The target is a DUF721 domain-containing protein from Acidobacteriaceae: MQNMRDILRGSLGRSLRELPDEDRLAAAWPVACGAALAGHGEVLHLDAERVLHVRVAGSEWMKQFLHMRSALANDLARIAAVRFNGIHFEEREVCGHGLARHPQNPRRSKR

The starting antibody Fv, numbered sequentially along each chain, is: VH: QVQLQQSGAELMKPGASVKISCKATGYTFANYEMAWVKQRPGHGLEWIGEIEAKYDYTNYNEKFKGKATFTADTSSNTAYMQLSSLTSEDSAVYYCARGSFLPGVLDYWGQGTTLTVSS VL: DIQMTQTTSSLSASLGDRVTISCRASQDISGKVNWYQQKPDGTVKLLIYYASSLYSGVPSRFSGSGSGTDYSLTISNLEQEDIATYFCQQINSDPLTFGGGTKLEIK

The two are predicted to dock like this:
Amino acid sequence: MQNMRDILRGSLGRSLRELPDEDRLAAAWPVACGAALAGHGEVLHLDAERVLHVRVAGSEWMKQFLHMRSALANDLARIAAVRFNGIHFEEREVCGHGLARHPQNPRRSKR
Amino acid sequence: QVQLQQSGAELMKPGASVKISCKATGYTFANYEMAWVKQRPGHGLEWIGEIEAKYDYTNYNEKFKGKATFTADTSSNTAYMQLSSLTSEDSAVYYCARGSFLPGVLDYWGQGTTLTVSS
Amino acid sequence: DIQMTQTTSSLSASLGDRVTISCRASQDISGKVNWYQQKPDGTVKLLIYYASSLYSGVPSRFSGSGSGTDYSLTISNLEQEDIATYFCQQINSDPLTFGGGTKLEIK
């Protein structure tokens, strides 16, 4: 059986070699989380400190992701073949436009 | 400027309980995790665990489950750690420290609270 | 649990010296190590995070290096204010763990 999930798992390290680390981690996100949880988080970017920023759909999902943070980080690193320092979860804010604003890179240390 | 002000030194008897406070100023308390760290002479530093009050999230080092209980009051920007069933092994300096947005990084520390448990 | 070992518990050096403090993890921690300074009065400050990143406001005479299981904090041009105990901390997996500390004295 050859489906998209099996192809992504079997070839992520090889097929993602040409992509930026951020894109490799984003591609790995649904594999690491599983289908049920993946839709409640969105990979935003990998910052200069090599911390992955993920927007979470709400407070209930935030607690669940926080409990999984260490395991998710390790699984993402393995699946994407990317070394990074961990995950920062941030909650989506509704600002009256029907879409949440992307937060600025908080705490960027070096400019 | 970020400051963490802890409650004063405590002298306690075995079997009692104590509650150490950590008042935060200079930042949005609810947006950051607070860690607690134990320091005994000759035993270095031990991570007790962490709390994020906004999401009712606590994470304890297994060694301290049943010993330490974290709470927080977002209206007063204060984190608390209660230590129960005190023994001489609980005599130590206890620190609160803020978890930054950088995972695992403790960027500001309280001044420490000395607990002495003596019979 | 990951054990962090600082085999040198006490170190003496002269002003202006270059000092290296070592820390070894019981397993690969992929650079996920921080360094803290504890002054004699008990004040604790973050110096280095993620093995080699200098925290804002920390003097550039502090630097960190290492990989895998072996990590170091280096202090160049040692100053009087550097009298302190230095701790490494791994953040690769829970529970987070600290080294035993290295006390630095100026002779």
């Amino acid at each position: 059986m050859q489906n998209m999930r099996d192809i992504l798992r079997g070839s992520l390290g090889r097929s993602l070699r040409e992509l930026p680390d951020e894109d490799r981690l984003a591609a790995a996100w649904p594999v690491a989380c599983g289908a049920a949880l993946a839709g409640h988080g969105e990979v935003l970017h990998l910052d200069a400190e090599r911390v992955l920023h993920v927007r979470v759909a709400g407070s209930e999902w935030m607690k669940q992701f926080l409990h999984m943070r260490s395991a998710l980080a390790n699984d993402l690193a393995r699946i994407a073949a990317v070394r990074f320092n961990g995950i920062h979860f941030e909650e989506r804010e509704v600002c009256g436009h029907g879409l949440a604003r992307h937060p600025q890179n908080p705490r960027r240390s070096k400019r | 400027q970020v400051q963490l002000q802890q409650s004063g030194a405590e002298l306690m008897k075995p079997g009692a309980s104590v509650k150490i406070s950590c008042k935060a100023t200079g930042y949005t308390f609810a947006n950051y995790e607070m860690a607690w760290v134990k320091q005994r002479p000759g035993h270095g530093l031990e991570w007790i665990g962490e709390i994020e009050a906004k999401y009712d999230y606590t994470n304890y080092n297994e060694k301290f489950k049943g010993k330490a209980t974290f709470t927080a009051d977002t209206s007063s920007n204060t984190a608390y750690m209660q230590l129960s069933s005190l023994t001489s092994e609980d005599s130590a300096v206890y620190y609160c420290a803020r978890g930054s947005f950088l995972p695992g990084v403790l960027d500001y520390w309280g001044q420490g609270t000395t607990l002495t448990v003596s019979s | 649990d990951i054990q962090m070992t600082q085999t040198t518990s006490s170190l003496s050096a002269s002003l202006g010296d270059r000092v290296t403090i070592s820390c070894r993890a019981s397993q690969d921690i992929s650079g996920k190590v921080n360094w803290y300074q504890q002054k004699p009065d008990g004040t604790v400050k973050l110096l280095i995070y993620y093995a080699s990143s200098l925290y804002s406001g920390v003097p550039s005479r502090f630097s960190g290096s290492g990989s895998g299981t072996d990590y170091s904090l280096t202090i160049s041009n040692l100053e009087q204010e550097d009298i302190a105990t230095y701790f490494c901390q791994q953040i690769n997996s829970d529970p987070l763990t600290f080294g035993g500390g290295t006390k630095l004295e100026i002779k």

All structures and binding outcomes here are computed predictions, untested by experiment.

The first trial swaps VH tyrosine 55 to arginine, VL tyrosine 49 to glutamine and VL tyrosine 50 to valine. Due to these swaps, the predicted interaction is severely undermined, so the starting design remains the reference, the best design so far. In it, VH Tyr55 lies against target Ser59, Met62 and Leu66 and hydrogen-bonds to Glu91, while the VL tyrosines cover target Glu49, Val51 and Asn85. Without the three rings, no reliable complex emerges.

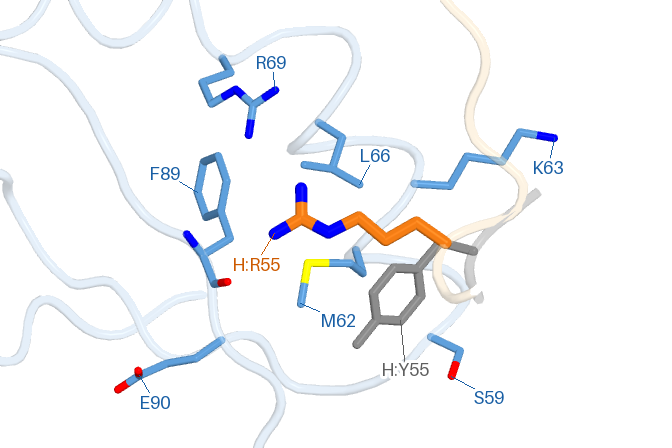
VH tyrosine 55 (gray) to arginine (orange), overlaid on the reference pose near target Ser59, Met62 and Leu66 (blue). Dashes in these pictures mark polar contacts in a single prediction; the description keeps to bonds found in a majority of the models.

Swapping VH tyrosine 55 to tryptophan, VH tyrosine 57 to phenylalanine and VL lysine 32 to glycine greatly weakens predicted binding. In the reference, VH Tyr57 rests on target Leu66 and His67, and VL Lys32 on target Asn85. The variant cannot be placed confidently, although both VH positions stay aromatic.

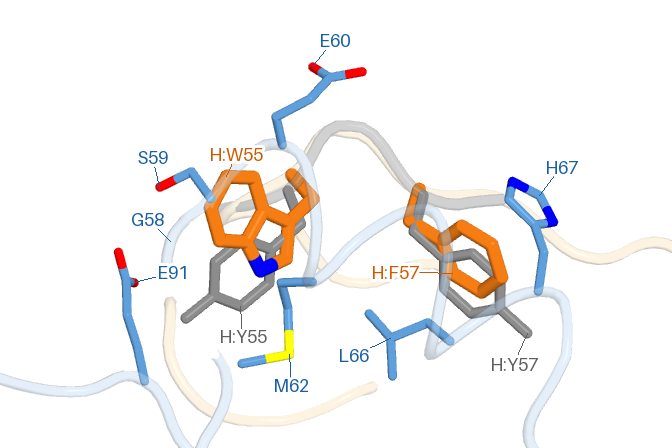
VH tyrosine 55 to tryptophan and tyrosine 57 to phenylalanine, overlaid on the reference pose near target Met62, Leu66 and His67.

The variant with VH threonine 58 to arginine and VH proline 103 to valine is expected to bind far less strongly. Thr58 only grazes target His67, whereas Pro103 sits against target Val51, Gly86 and Ile87. Losing proline's rigidity may unsettle CDR-H3, but the variant's pose is too uncertain to tell.

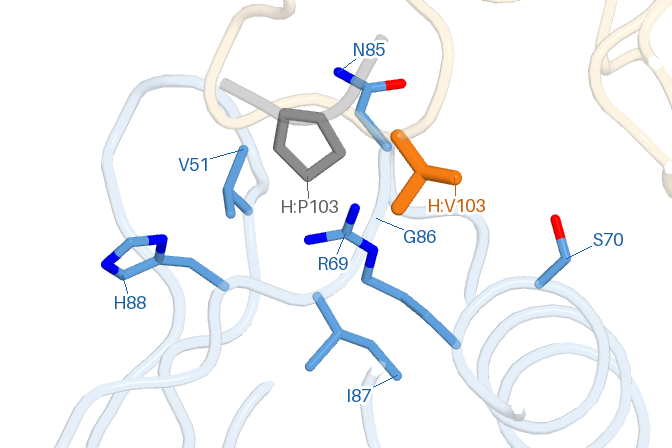
VH proline 103 to valine, beside target Val51, Gly86 and Ile87.

With VH tyrosine 32 to aspartate, glutamate 33 to tyrosine and tyrosine 57 to leucine, the modelled interaction is badly undermined. Tyr32 has no lasting target contact, but the other swaps remove a salt bridge to target Arg69 and the ring covering target Leu66 and His67. No dependable pose remains.

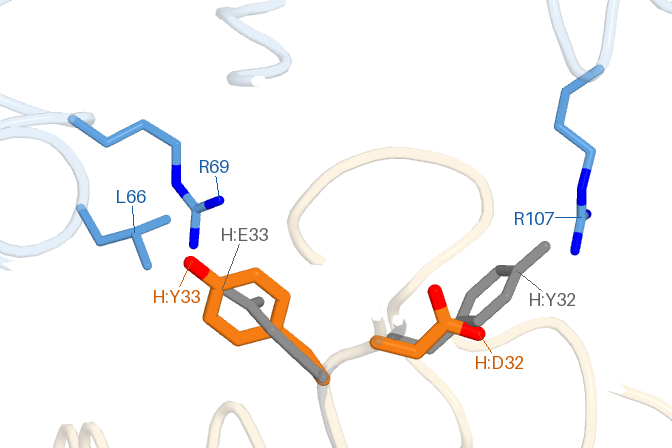
VH glutamate 33 to tyrosine and tyrosine 32 to aspartate, overlaid on the reference pose near target Leu66, Arg69 and Arg107.

Swapping VH tyrosine 55 to lysine and VH arginine 98 to aspartate sharply weakens computed binding and leaves the pose unresolved. Lysine may substitute poorly for a ring against target Met62 and Leu66. Arg98 makes no steady target contact, though it could support CDR-H3.

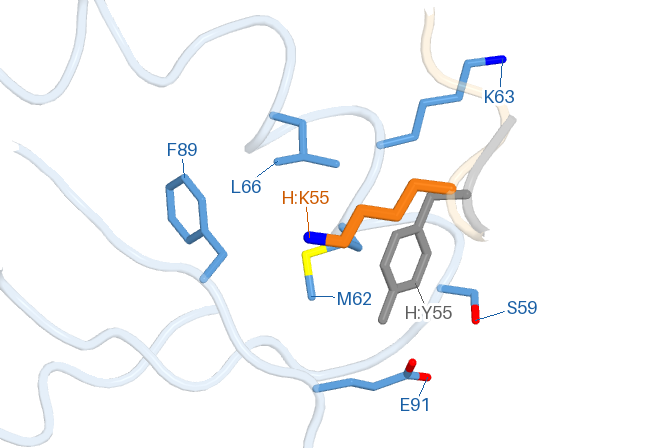
VH tyrosine 55 to lysine, overlaid on the reference pose near target Met62, Leu66 and Glu91.

The VH tyrosine 57 to methionine variant is predicted to bind much less strongly. This swap alone costs the complex its well-defined pose, suggesting that a flexible hydrophobic chain cannot replace the flat ring on target Leu66 and His67.

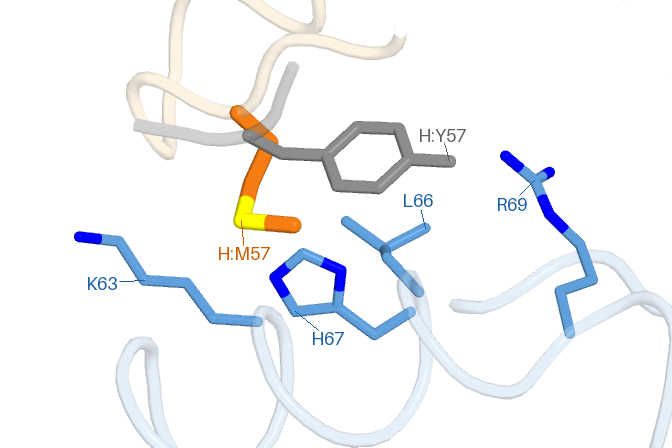
VH tyrosine 57 to methionine, beside target Leu66 and His67.

Due to VH tyrosine 57 to tryptophan and VH aspartate 107 to arginine, the predicted interaction is heavily undermined, with no trustworthy placement. The larger ring may fit target Leu66 and His67 poorly, or the charge reversal may act indirectly, since Asp107 has no stable target contact.

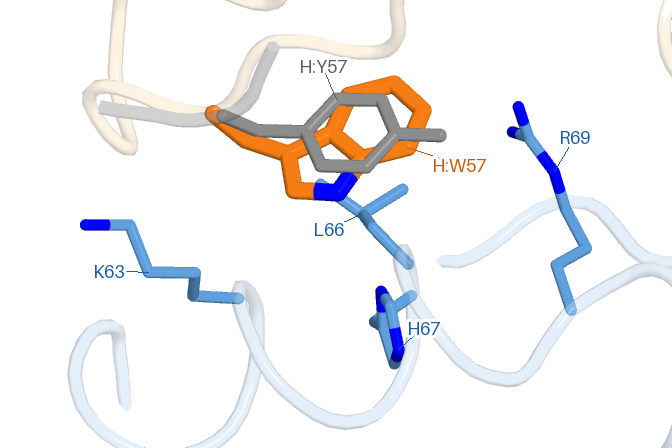
VH tyrosine 57 to tryptophan, beside target Leu66 and His67.

Swapping VH leucine 102 to arginine and VL asparagine 92 to leucine improves predicted binding, and both swaps enter the reference. Arg102 keeps leucine's packing against target Glu49 and adds a salt bridge, plausibly giving that carboxylate a more suitable, polar neighbour. VL position 92 only brushes target Ser70 and Asn74, before and after. The pose also shifts, and neither swap can be credited alone.

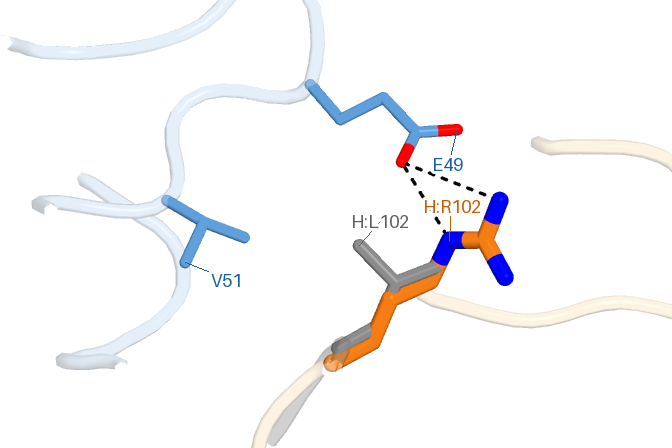
VH leucine 102 to arginine, beside target Glu49 and Val51.

The variant with VH glutamate 33 to leucine, VH proline 103 to glycine and VL tyrosine 49 to tryptophan is expected to bind far less strongly than the new reference. It lacks a charged partner for target Arg69, the proline against target Val51 and the tyrosine that hydrogen-bonds to target Glu49. Its own contacts cannot be reliably assigned.

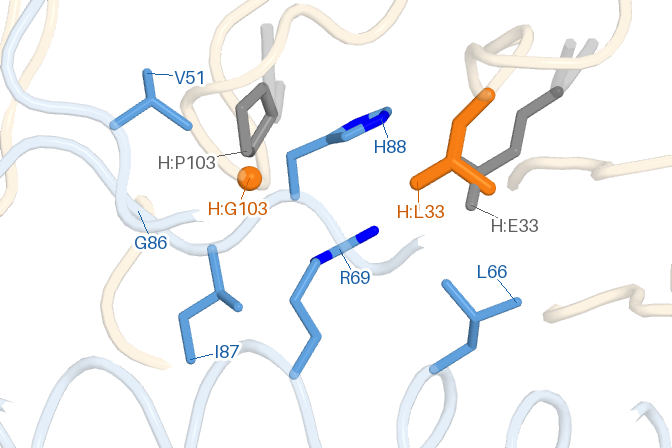
VH proline 103 to glycine and glutamate 33 to leucine, near target Val51, Arg69 and Ile87.

Due to VH phenylalanine 101 to threonine, the modelled interaction is reinforced, and the swap is kept. Thr101 retains the backbone hydrogen bond to target His88 and also packs against that residue, while VL Ser30 gains a backbone hydrogen bond to target Arg83. The smaller side chain may settle more easily against the target strand.

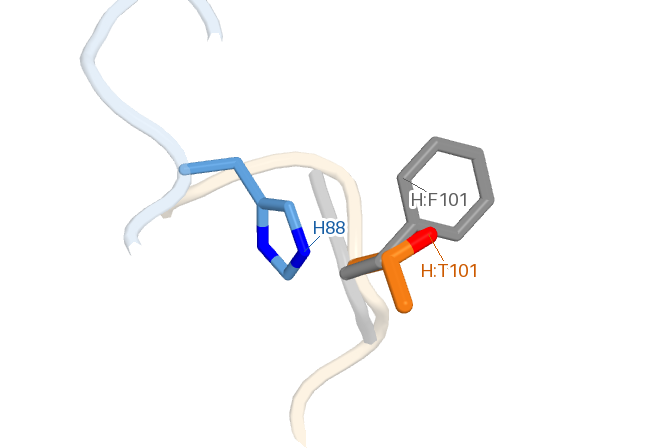
VH phenylalanine 101 to threonine, beside target His88.

Swapping VH aspartate 56 to phenylalanine greatly weakens predicted binding. Aspartate holds target Lys63 through a salt bridge and a backbone hydrogen bond, whereas the uncharged ring scarcely meets it. Losing these polar contacts likely explains the decline.

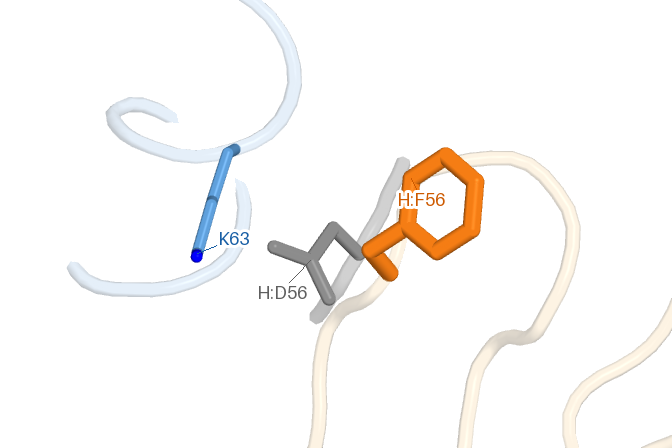
VH aspartate 56 to phenylalanine, beside target Lys63.

The variant with VH tyrosine 55 to tryptophan, VL serine 30 to glycine and VL serine 93 to histidine is predicted to bind less strongly. Trp55 preserves the packing but loses the hydrogen bond to target Glu91, and Gly30 loses the one to target Arg83. A new hydrogen bond from VL His93 to target Asn74 and a salt bridge from VH Lys54 to target Glu91 apparently fail to compensate.

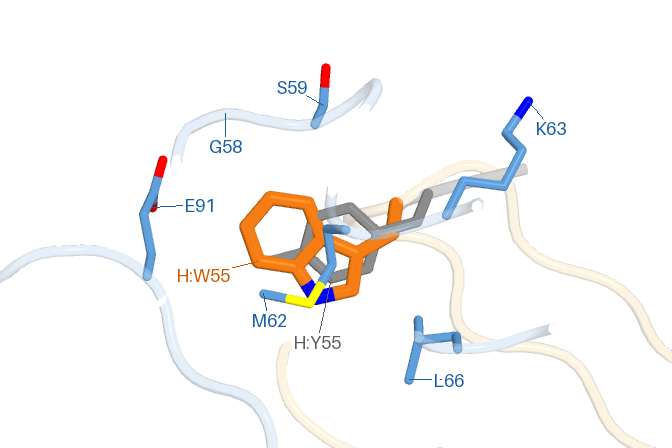
VH tyrosine 55 to tryptophan, beside target Ser59, Met62, Leu66 and Glu91.

With VH tyrosine 57 to asparagine, VH threonine 101 to alanine and VL lysine 32 to tyrosine, the computed interaction is severely undermined. The original residues contact target Leu66 and His67, His88, and Asn85, respectively. No convincing pose survives, as in every earlier trial that replaces VH Tyr57, though all three swaps may contribute.

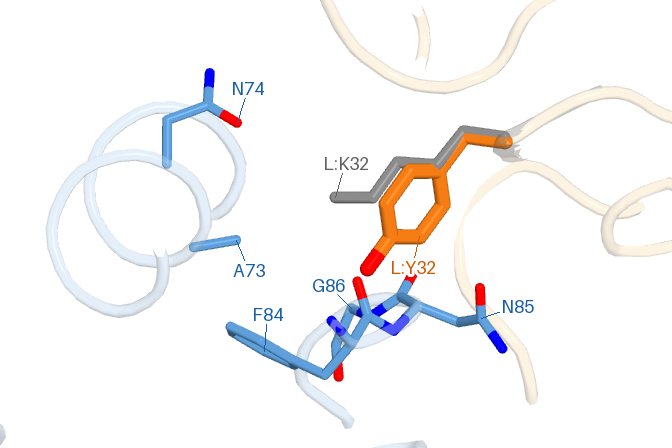
VL lysine 32 to tyrosine, overlaid on the reference pose near target Asn74, Phe84 and Asn85.

Swapping VL tyrosine 49 to asparagine sharply weakens predicted binding. This framework tyrosine both lies against target Glu49 and hydrogen-bonds to it, while the shorter asparagine hardly reaches it. Added packing between VH Tyr55 and target Glu91 does not appear to offset the loss.

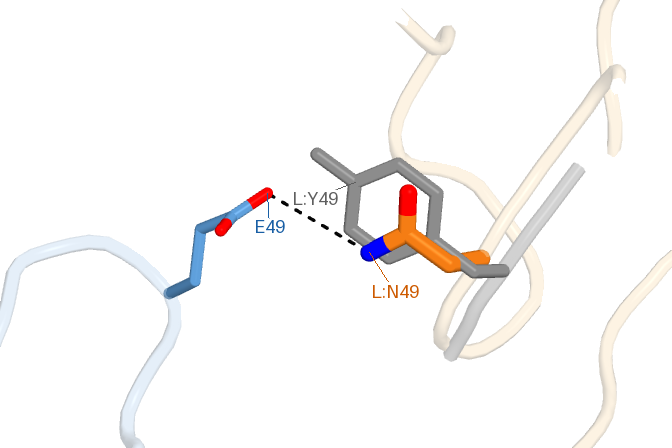
VL tyrosine 49 to asparagine, beside target Glu49.

The VH arginine 102 to serine variant is expected to bind about as strongly, and the reference keeps arginine. A hydrogen bond to target Glu49 replaces the packing and salt bridge, suggesting that a polar partner suffices without a positive charge.

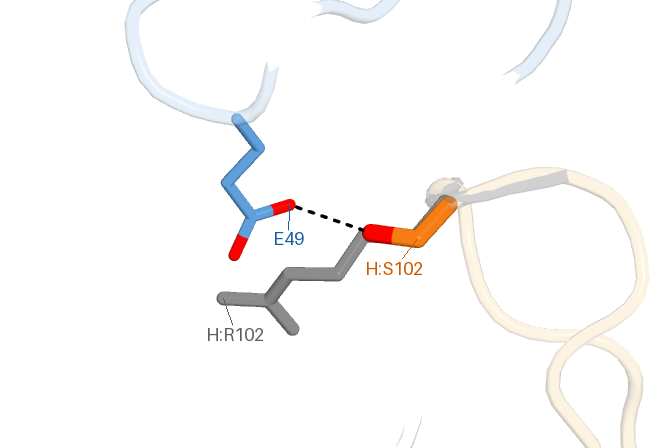
VH arginine 102 to serine, beside target Glu49.

Due to VH asparagine 31 to aspartate, VH glutamate 52 to phenylalanine and VL serine 93 to asparagine, the predicted interaction is reinforced, and all three swaps are kept. Phe52 packs against target Leu66, a hydrophobic residue that glutamate only skims. Asn93 trades serine's faint contact with target Ser70 for a hydrogen bond to target Asn74. VH position 31 has no steady contact in either form. Both new contacts plausibly help, but the trial does not separate the swaps.

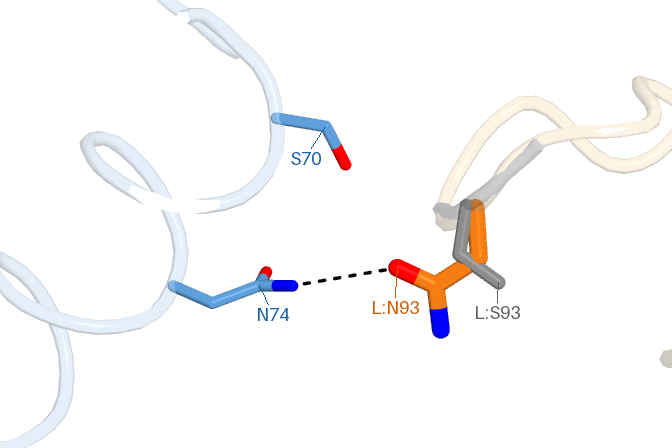
VL serine 93 to asparagine, beside target Ser70 and Asn74.

This design is the best overall, with a confidently modelled interface and far better predicted binding than the start. It carries VH Asp31, Phe52, Thr101 and Arg102, and VL Leu92 and Asn93: VH: QVQLQQSGAELMKPGASVKISCKATGYTFADYEMAWVKQRPGHGLEWIGEIFAKYDYTNYNEKFKGKATFTADTSSNTAYMQLSSLTSEDSAVYYCARGSTRPGVLDYWGQGTTLTVSS VL: DIQMTQTTSSLSASLGDRVTISCRASQDISGKVNWYQQKPDGTVKLLIYYASSLYSGVPSRFSGSGSGTDYSLTISNLEQEDIATYFCQQILNDPLTFGGGTKLEIK

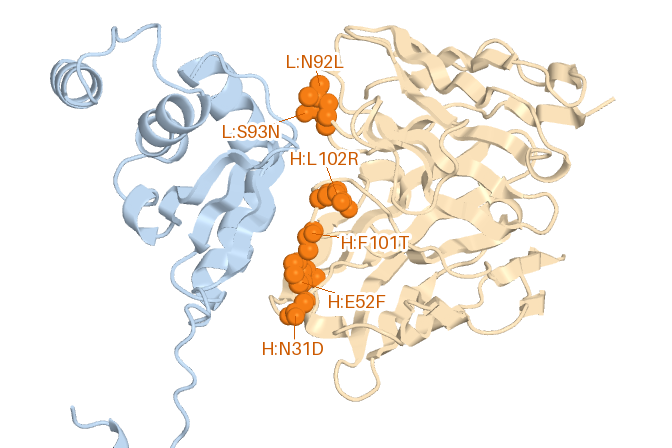
The final complex, with the target pale blue, the binder pale orange and the side chains that differ from the start as orange spheres.

On the target's helical surface, the predictions favor aromatic rings around Leu66, supplied by VH Phe52, Tyr55 and Tyr57, with Tyr55 also hydrogen-bonding to target Glu91. Acidic side chains complete this patch: VH Asp56 pairs with target Lys63, and VH Glu33 and Glu50 with target Arg69. Along the target strands, the predictions favor compact VH Thr101 and Pro103. Target Glu49 is best served by VL Tyr49 and a polar side chain at VH position 102. VL Tyr50 and Lys32 cover target Asn85, while VL Asn93 hydrogen-bonds to target Asn74 and VL Leu92 makes a backbone hydrogen bond to target Ser70.

The clearest changes to avoid, each predicted to be very costly alone, are a flexible chain in place of VH Tyr57, a hydrophobic ring in place of VH Asp56 and a short side chain in place of VL Tyr49. Replacing VH Glu33, Tyr55 or Pro103 is also disfavored, although that evidence comes only from combined swaps.